# Fitting a minibinder to a bacterial kinase

The site on this serine/threonine protein kinase from an Acidobacteriota bacterium poses a mixed chemical problem. Leucine, isoleucine and phenylalanine side chains lie close to charged groups and exposed loop backbone, so a binder must cover oily surface while accommodating polar neighbors. All structures and binding effects described here come from computation, and none from experiment.

Target sequence: MIIDQHKDFEINSANLKLIRAFAREAISAAPELESTKDDLVLALAEAAQNVVKHAYNGNASTDKMRVHIKYDNKVFTMELYDKGTPVVPANIKPRKLDDIKAGGLGTFFIGQIMDEVVFKTNREDWVNHLILIKKY

Starting binder sequence: HPGERRVRFEIRVPLEAARLAERLAYAVVEQYAEHFPDAREPGAFSLEVEDDPGAGTSLFTFRVAERHLSLGRLILAYLREIRRLAEAEAAQ

The 92-residue binder meets the target mainly through two helices. Each candidate carries one binder mutation and is compared with the incumbent, the best design up to that point.

## The first helix and the acidic patch

Q: How does H35N, on the binder's first helix, compare with the starting design?

A: It comes out ahead in the prediction. The binder's His35 lies against the target's Leu42, Ala45 and Glu46 and hydrogen-bonds to Glu46. Asn35 keeps that bond and the Leu42 contact, and adds a hydrogen bond to the target's Arg20. An amide can both donate and accept hydrogen bonds, which plausibly suits a spot between opposite charges. H35N is carried forward.

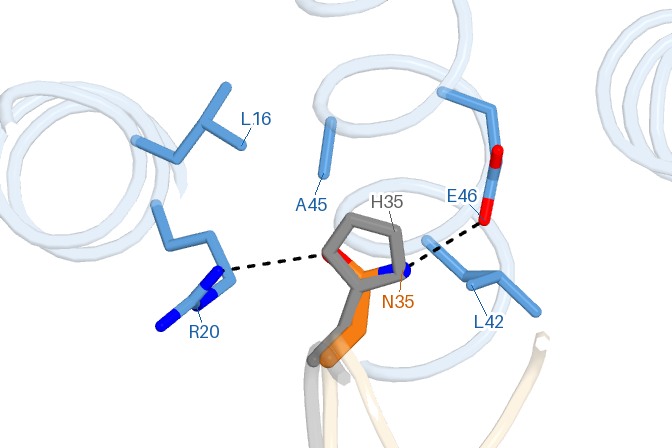
H35N is shown with the old side chain in gray, the new one in orange and target residues, including Arg20, Leu42 and Glu46, in blue. Only one of the repeated predictions is pictured each time, with dashes for its possible hydrogen bonds; only those that persist from model to model count as bonds in the text.

Q: What does Q31I do, one turn earlier on the same helix?

A: Predicted binding is much weaker, and Gln31 stays. This glutamine hydrogen-bonds to the target's Glu46 while resting against Leu105 and Phe109. Isoleucine keeps the nonpolar contacts but cannot make the bond, probably leaving the carboxylate short of a partner. Contacts also vanish between binder Tyr32 and target Leu42, and between binder Leu74 and target Gln112.

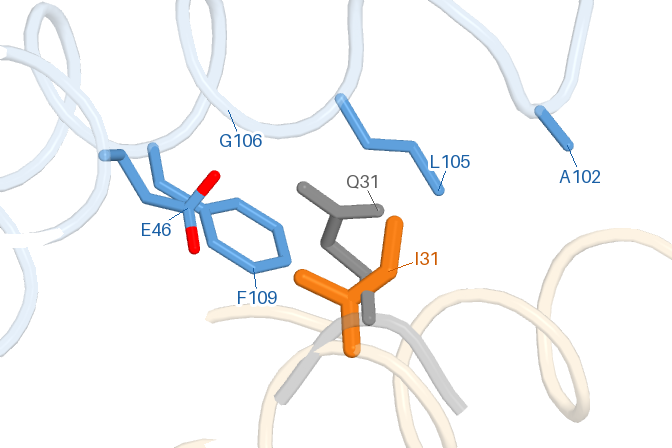
Q31I is shown with the target's Glu46, Leu105 and Phe109.

## Along the target's loop

Q: How does E81L, on the binder's second helix, fare?

A: The calculation favors it. Glu81 only grazes the target's Pro94, whereas Leu81 settles against Pro94, Ile100 and Phe108. These nonpolar neighbors offer a carboxylate little, so the likely benefit is an oily side chain that can cover them. E81L joins H35N in the incumbent.

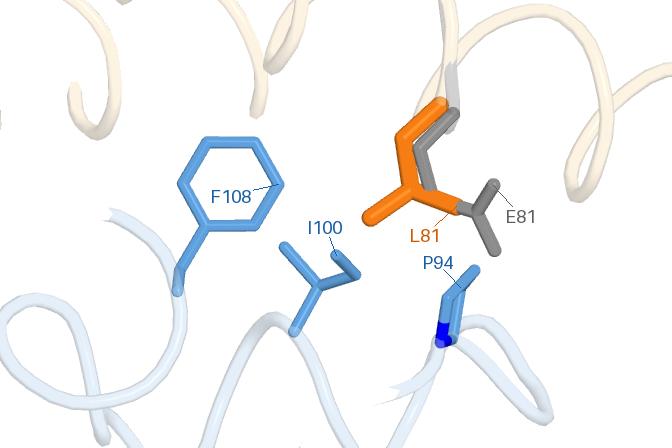
E81L is shown with the target's Pro94, Ile100 and Phe108.

Q: What follows from L24M, in the first helix?

A: A predicted gain follows, and the mutation is kept. In the incumbent, the binder's Leu24 touches only the target's Ile100. The longer, more flexible methionine also reaches Lys101, Ala102 and Leu105. Relief from leucine's branched shape may matter here, so the added contacts need not be the cause.

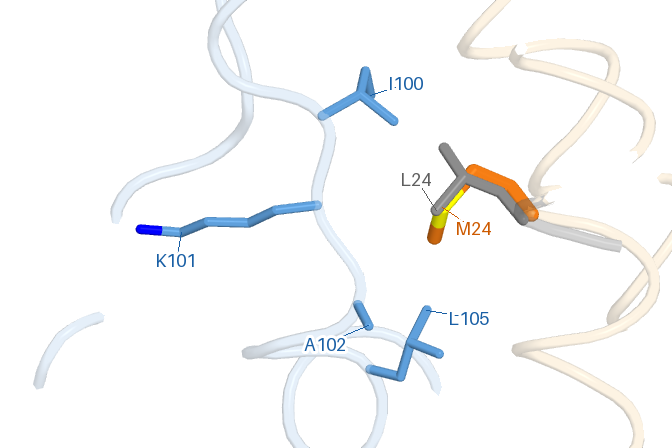
L24M is shown with the target's Ile100, Lys101, Ala102 and Leu105.

Q: What is the effect of R84Q, on the second helix?

A: The ranking is essentially unchanged, and Arg84 stays. Neither arginine nor glutamine keeps a lasting contact with the target, so removing this positive charge seems to cost the interface nothing.

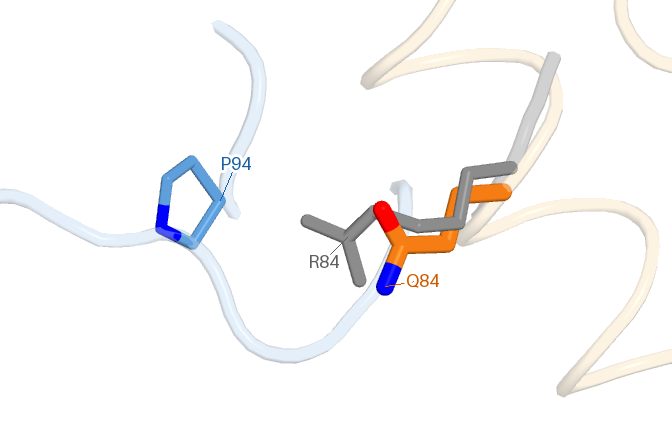
R84Q is shown with the target's Pro94.

Q: How does M24S, a much smaller side chain, compare?

A: It comes out about level in the prediction. Serine only brushes the target's Ile100 and gives up methionine's contacts with Lys101, Ala102 and Leu105, while the binder's Leu81 picks up target Phe108. Contact area alone therefore cannot explain methionine's advantage over leucine. Perhaps both replacements ease an awkward fit, but the contacts do not settle it. Met24 remains.

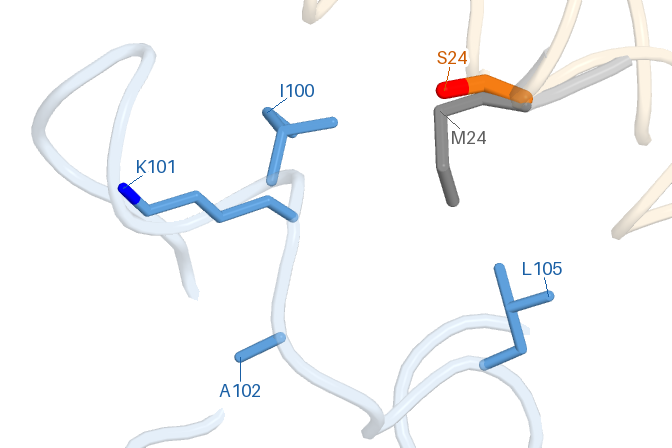
M24S is shown with the target's Ile100, Lys101, Ala102 and Leu105.

## The target's aromatic helix

Q: Where does L74S, on the binder's second helix, rank?

A: It ranks lower, so Leu74 is retained. Leucine lies against the target's Phe109 and Gln112, while serine reaches only Phe109. A small polar group probably covers this surface poorly. The first helix's contacts also change: binder Asn35 loses target Leu42 and bonds to Arg20 through its backbone instead of its side chain. New contacts from binder Gln31 to target Gly106 and from binder Glu34 to target Gln49 evidently do not compensate.

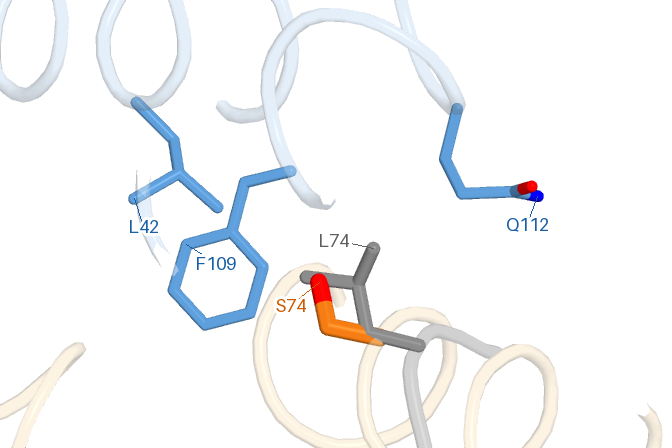
L74S is shown with the target's Leu42, Phe109 and Gln112.

Q: What happens with V28E, on the first helix?

A: The result is a predicted loss, and Val28 stays. Both valine and glutamate contact the target's Leu105 and Phe109, so the partners are the same and only the chemistry differs. The likely penalty is drawing a charge out of water and placing it against hydrocarbon.

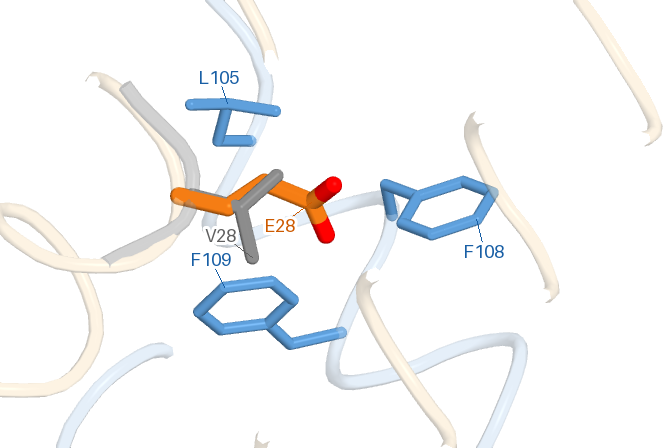
V28E is shown with the target's Leu105, Phe108 and Phe109.

Q: How does the calculation treat Y78L, on the second helix?

A: It shows no real preference, and Tyr78 is left in place. Tyrosine spans the target's Ile100, Leu105 and Phe108, whereas leucine retains only Phe108. The contacts do not explain why this costs so little, though both residues offer nonpolar surface.

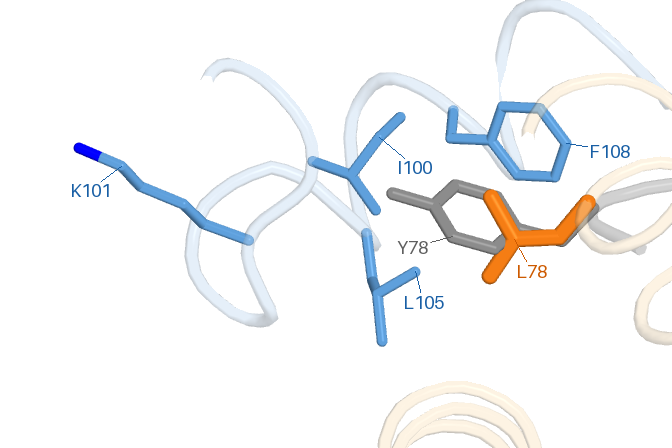
Y78L is shown with the target's Ile100, Leu105 and Phe108.

## Around the perimeter

Q: Does R84V alter the prediction?

A: Predicted binding stays about the same, and the incumbent stands. Like arginine and glutamine, valine at binder position 84 forms no persistent contact with the target. Charged, polar and nonpolar residues all fare alike, presumably because none engages it.

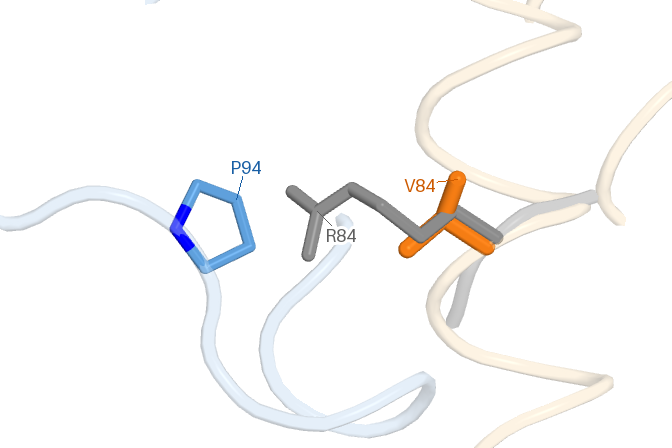
R84V is shown with the target's Pro94.

Q: What comes of A17L, early in the first helix?

A: Neither a gain nor a loss is predicted, so Ala17 stays. Alanine and leucine both touch the target's Leu97. With the larger residue, the binder's Leu20 and Ala86 lose their hold on Leu97, while its Leu81 gains target Phe108. The extra bulk appears mainly to redistribute contacts.

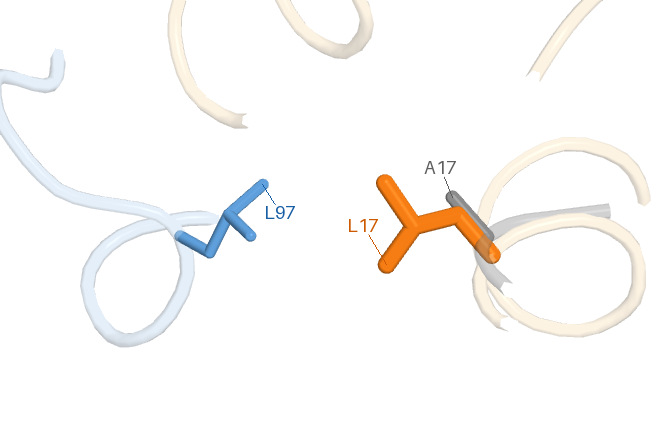
A17L is shown with the target's Leu97.

Q: How does E34V, late in the first helix, perform?

A: It ranks alongside the incumbent and is not adopted. The binder's Glu34 only skims the target's Arg20 and Gln49, and valine skims just Gln49. Binder Asn35 gains a contact with target Ala45. The glutamate's charge seems too loosely engaged to matter much.

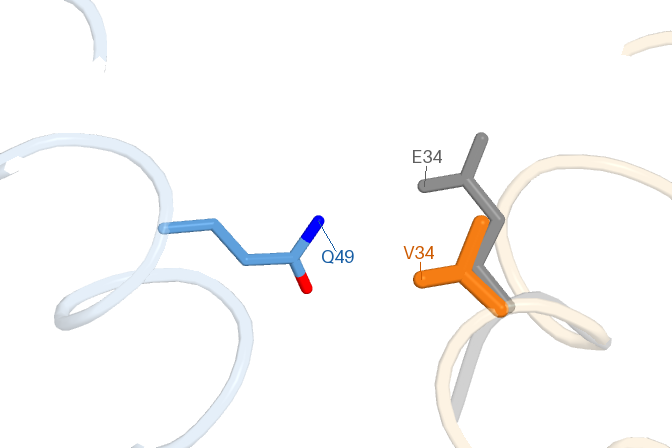
E34V is shown with the target's Gln49.

Q: What does an aromatic ring do in L81F?

A: It makes little difference to the prediction, and Leu81 is kept. In this comparison leucine contacts the target's Pro94, while phenylalanine reaches Ile100 too, but binder Leu85 loses target Lys96. Taken with E81L, this suggests that nonpolar character matters more here than exact shape.

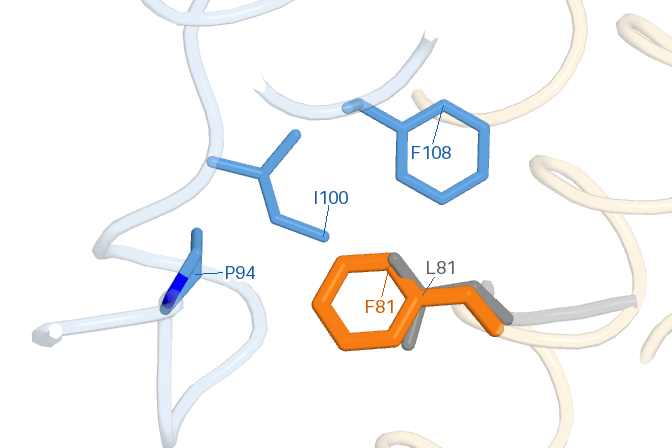
L81F is shown with the target's Pro94, Ile100 and Phe108.

Q: What about S58T, in the binder's third strand?

A: The calculation rates it about equal, and Ser58 remains. Neither serine nor threonine stays in touch with the target, so the added methyl group has no evident role at the interface.

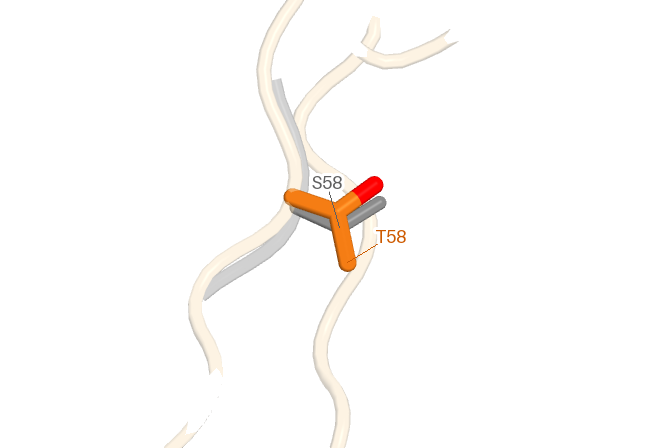
S58T is shown with no target residue close enough to be drawn.

## The charged side of the site

Q: How does N35E, on the first helix, compare with the incumbent?

A: The two are roughly tied in the prediction, and Asn35 stays. Here asparagine hydrogen-bonds to the target's Arg20, Glu46 and Gln49. Glutamate trades that network for a salt bridge with Arg20 and keeps the Leu42 contact, while binder Leu20 loses target Leu97. Both residues engage Arg20, unlike the original histidine, which may be what this position rewards.

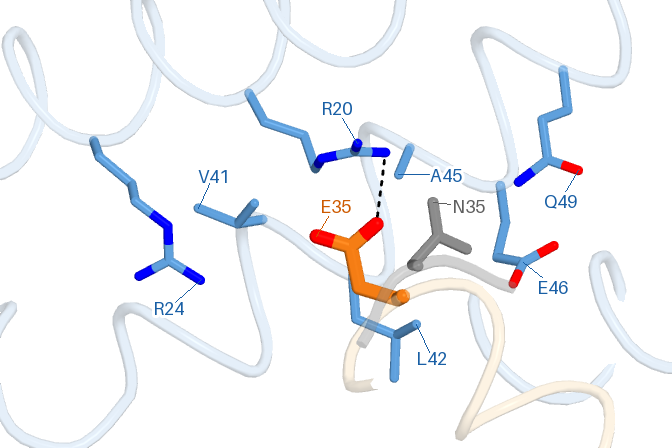
N35E is shown with the target's Arg20, Leu42, Glu46 and Gln49.

Q: What is the outcome of L74K, on the second helix?

A: It falls far behind in the prediction, and Leu74 is kept. Lysine forms a salt bridge with the target's Glu46 and still touches Phe109, but loses Gln112. Meanwhile, binder Gln31 loses its hydrogen bond to Glu46, binder Val28 loses target Phe109, and binder Met24 loses target Lys101. New contacts from the binder's Leu20, Glu34 and Asn35 do not make up the difference. As with serine, a polar group probably suits this spot poorly, and lysine may also displace Gln31 from its partner.

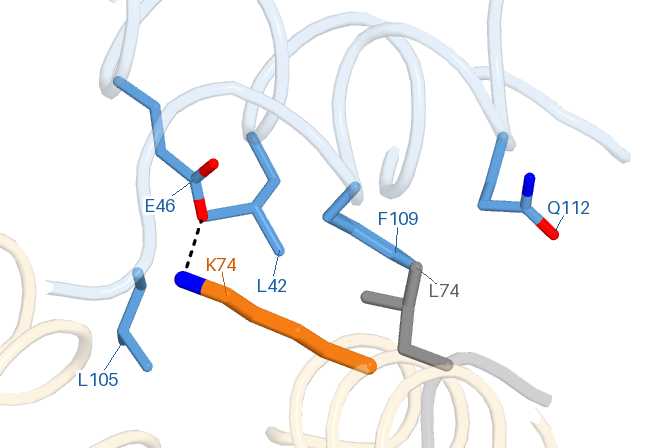
L74K is shown with the target's Glu46, Phe109 and Gln112.

## The assembled interface

The best design is H35N+E81L+L24M. It ranks far higher than the starting design in the calculation, and its interface is predicted with confidence.

Final binder sequence: HPGERRVRFEIRVPLEAARLAERMAYAVVEQYAENFPDAREPGAFSLEVEDDPGAGTSLFTFRVAERHLSLGRLILAYLRLIRRLAEAEAAQ

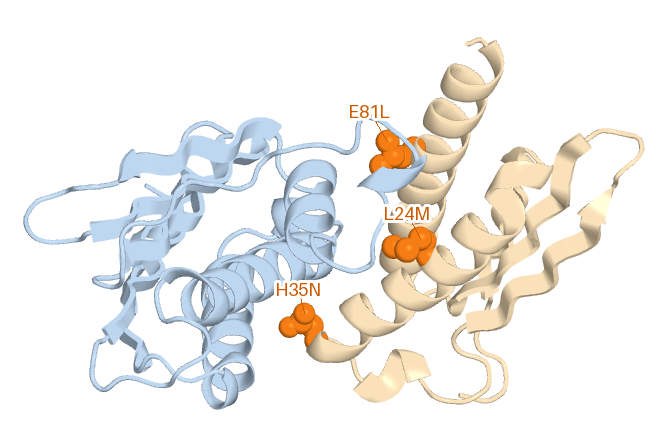
The whole final complex is shown with the target in pale blue, the binder in pale orange and the side chains that differ from the start as orange spheres.

## What this target wants from a binder

The predictions favor a nonpolar center with well-placed polar partners beside it. Binder Val28 and Leu74 cover the target's Phe109 and its neighbors, and position 81 does better with leucine or phenylalanine than with glutamate near target Pro94. On the polar side, binder Gln31 supplies a hydrogen bond to target Glu46, and position 35 suits asparagine or glutamate, either of which reaches target Arg20.

At binder position 24, methionine is favored over leucine, although serine does about as well as methionine. Positions 17, 34, 58, 78 and 84 tolerate the replacements tried. Binder Leu85 and Glu89 hold the loop around target Leu97, and binder Ser70 bonds to target Asp39, but their importance is untested.

The calculations argue against a negative charge at binder position 28, a small polar or positive residue at 74, and an oily replacement for Gln31. Both large predicted losses break the bond between binder Gln31 and target Glu46, so it looks worth preserving even when a new salt bridge is on offer.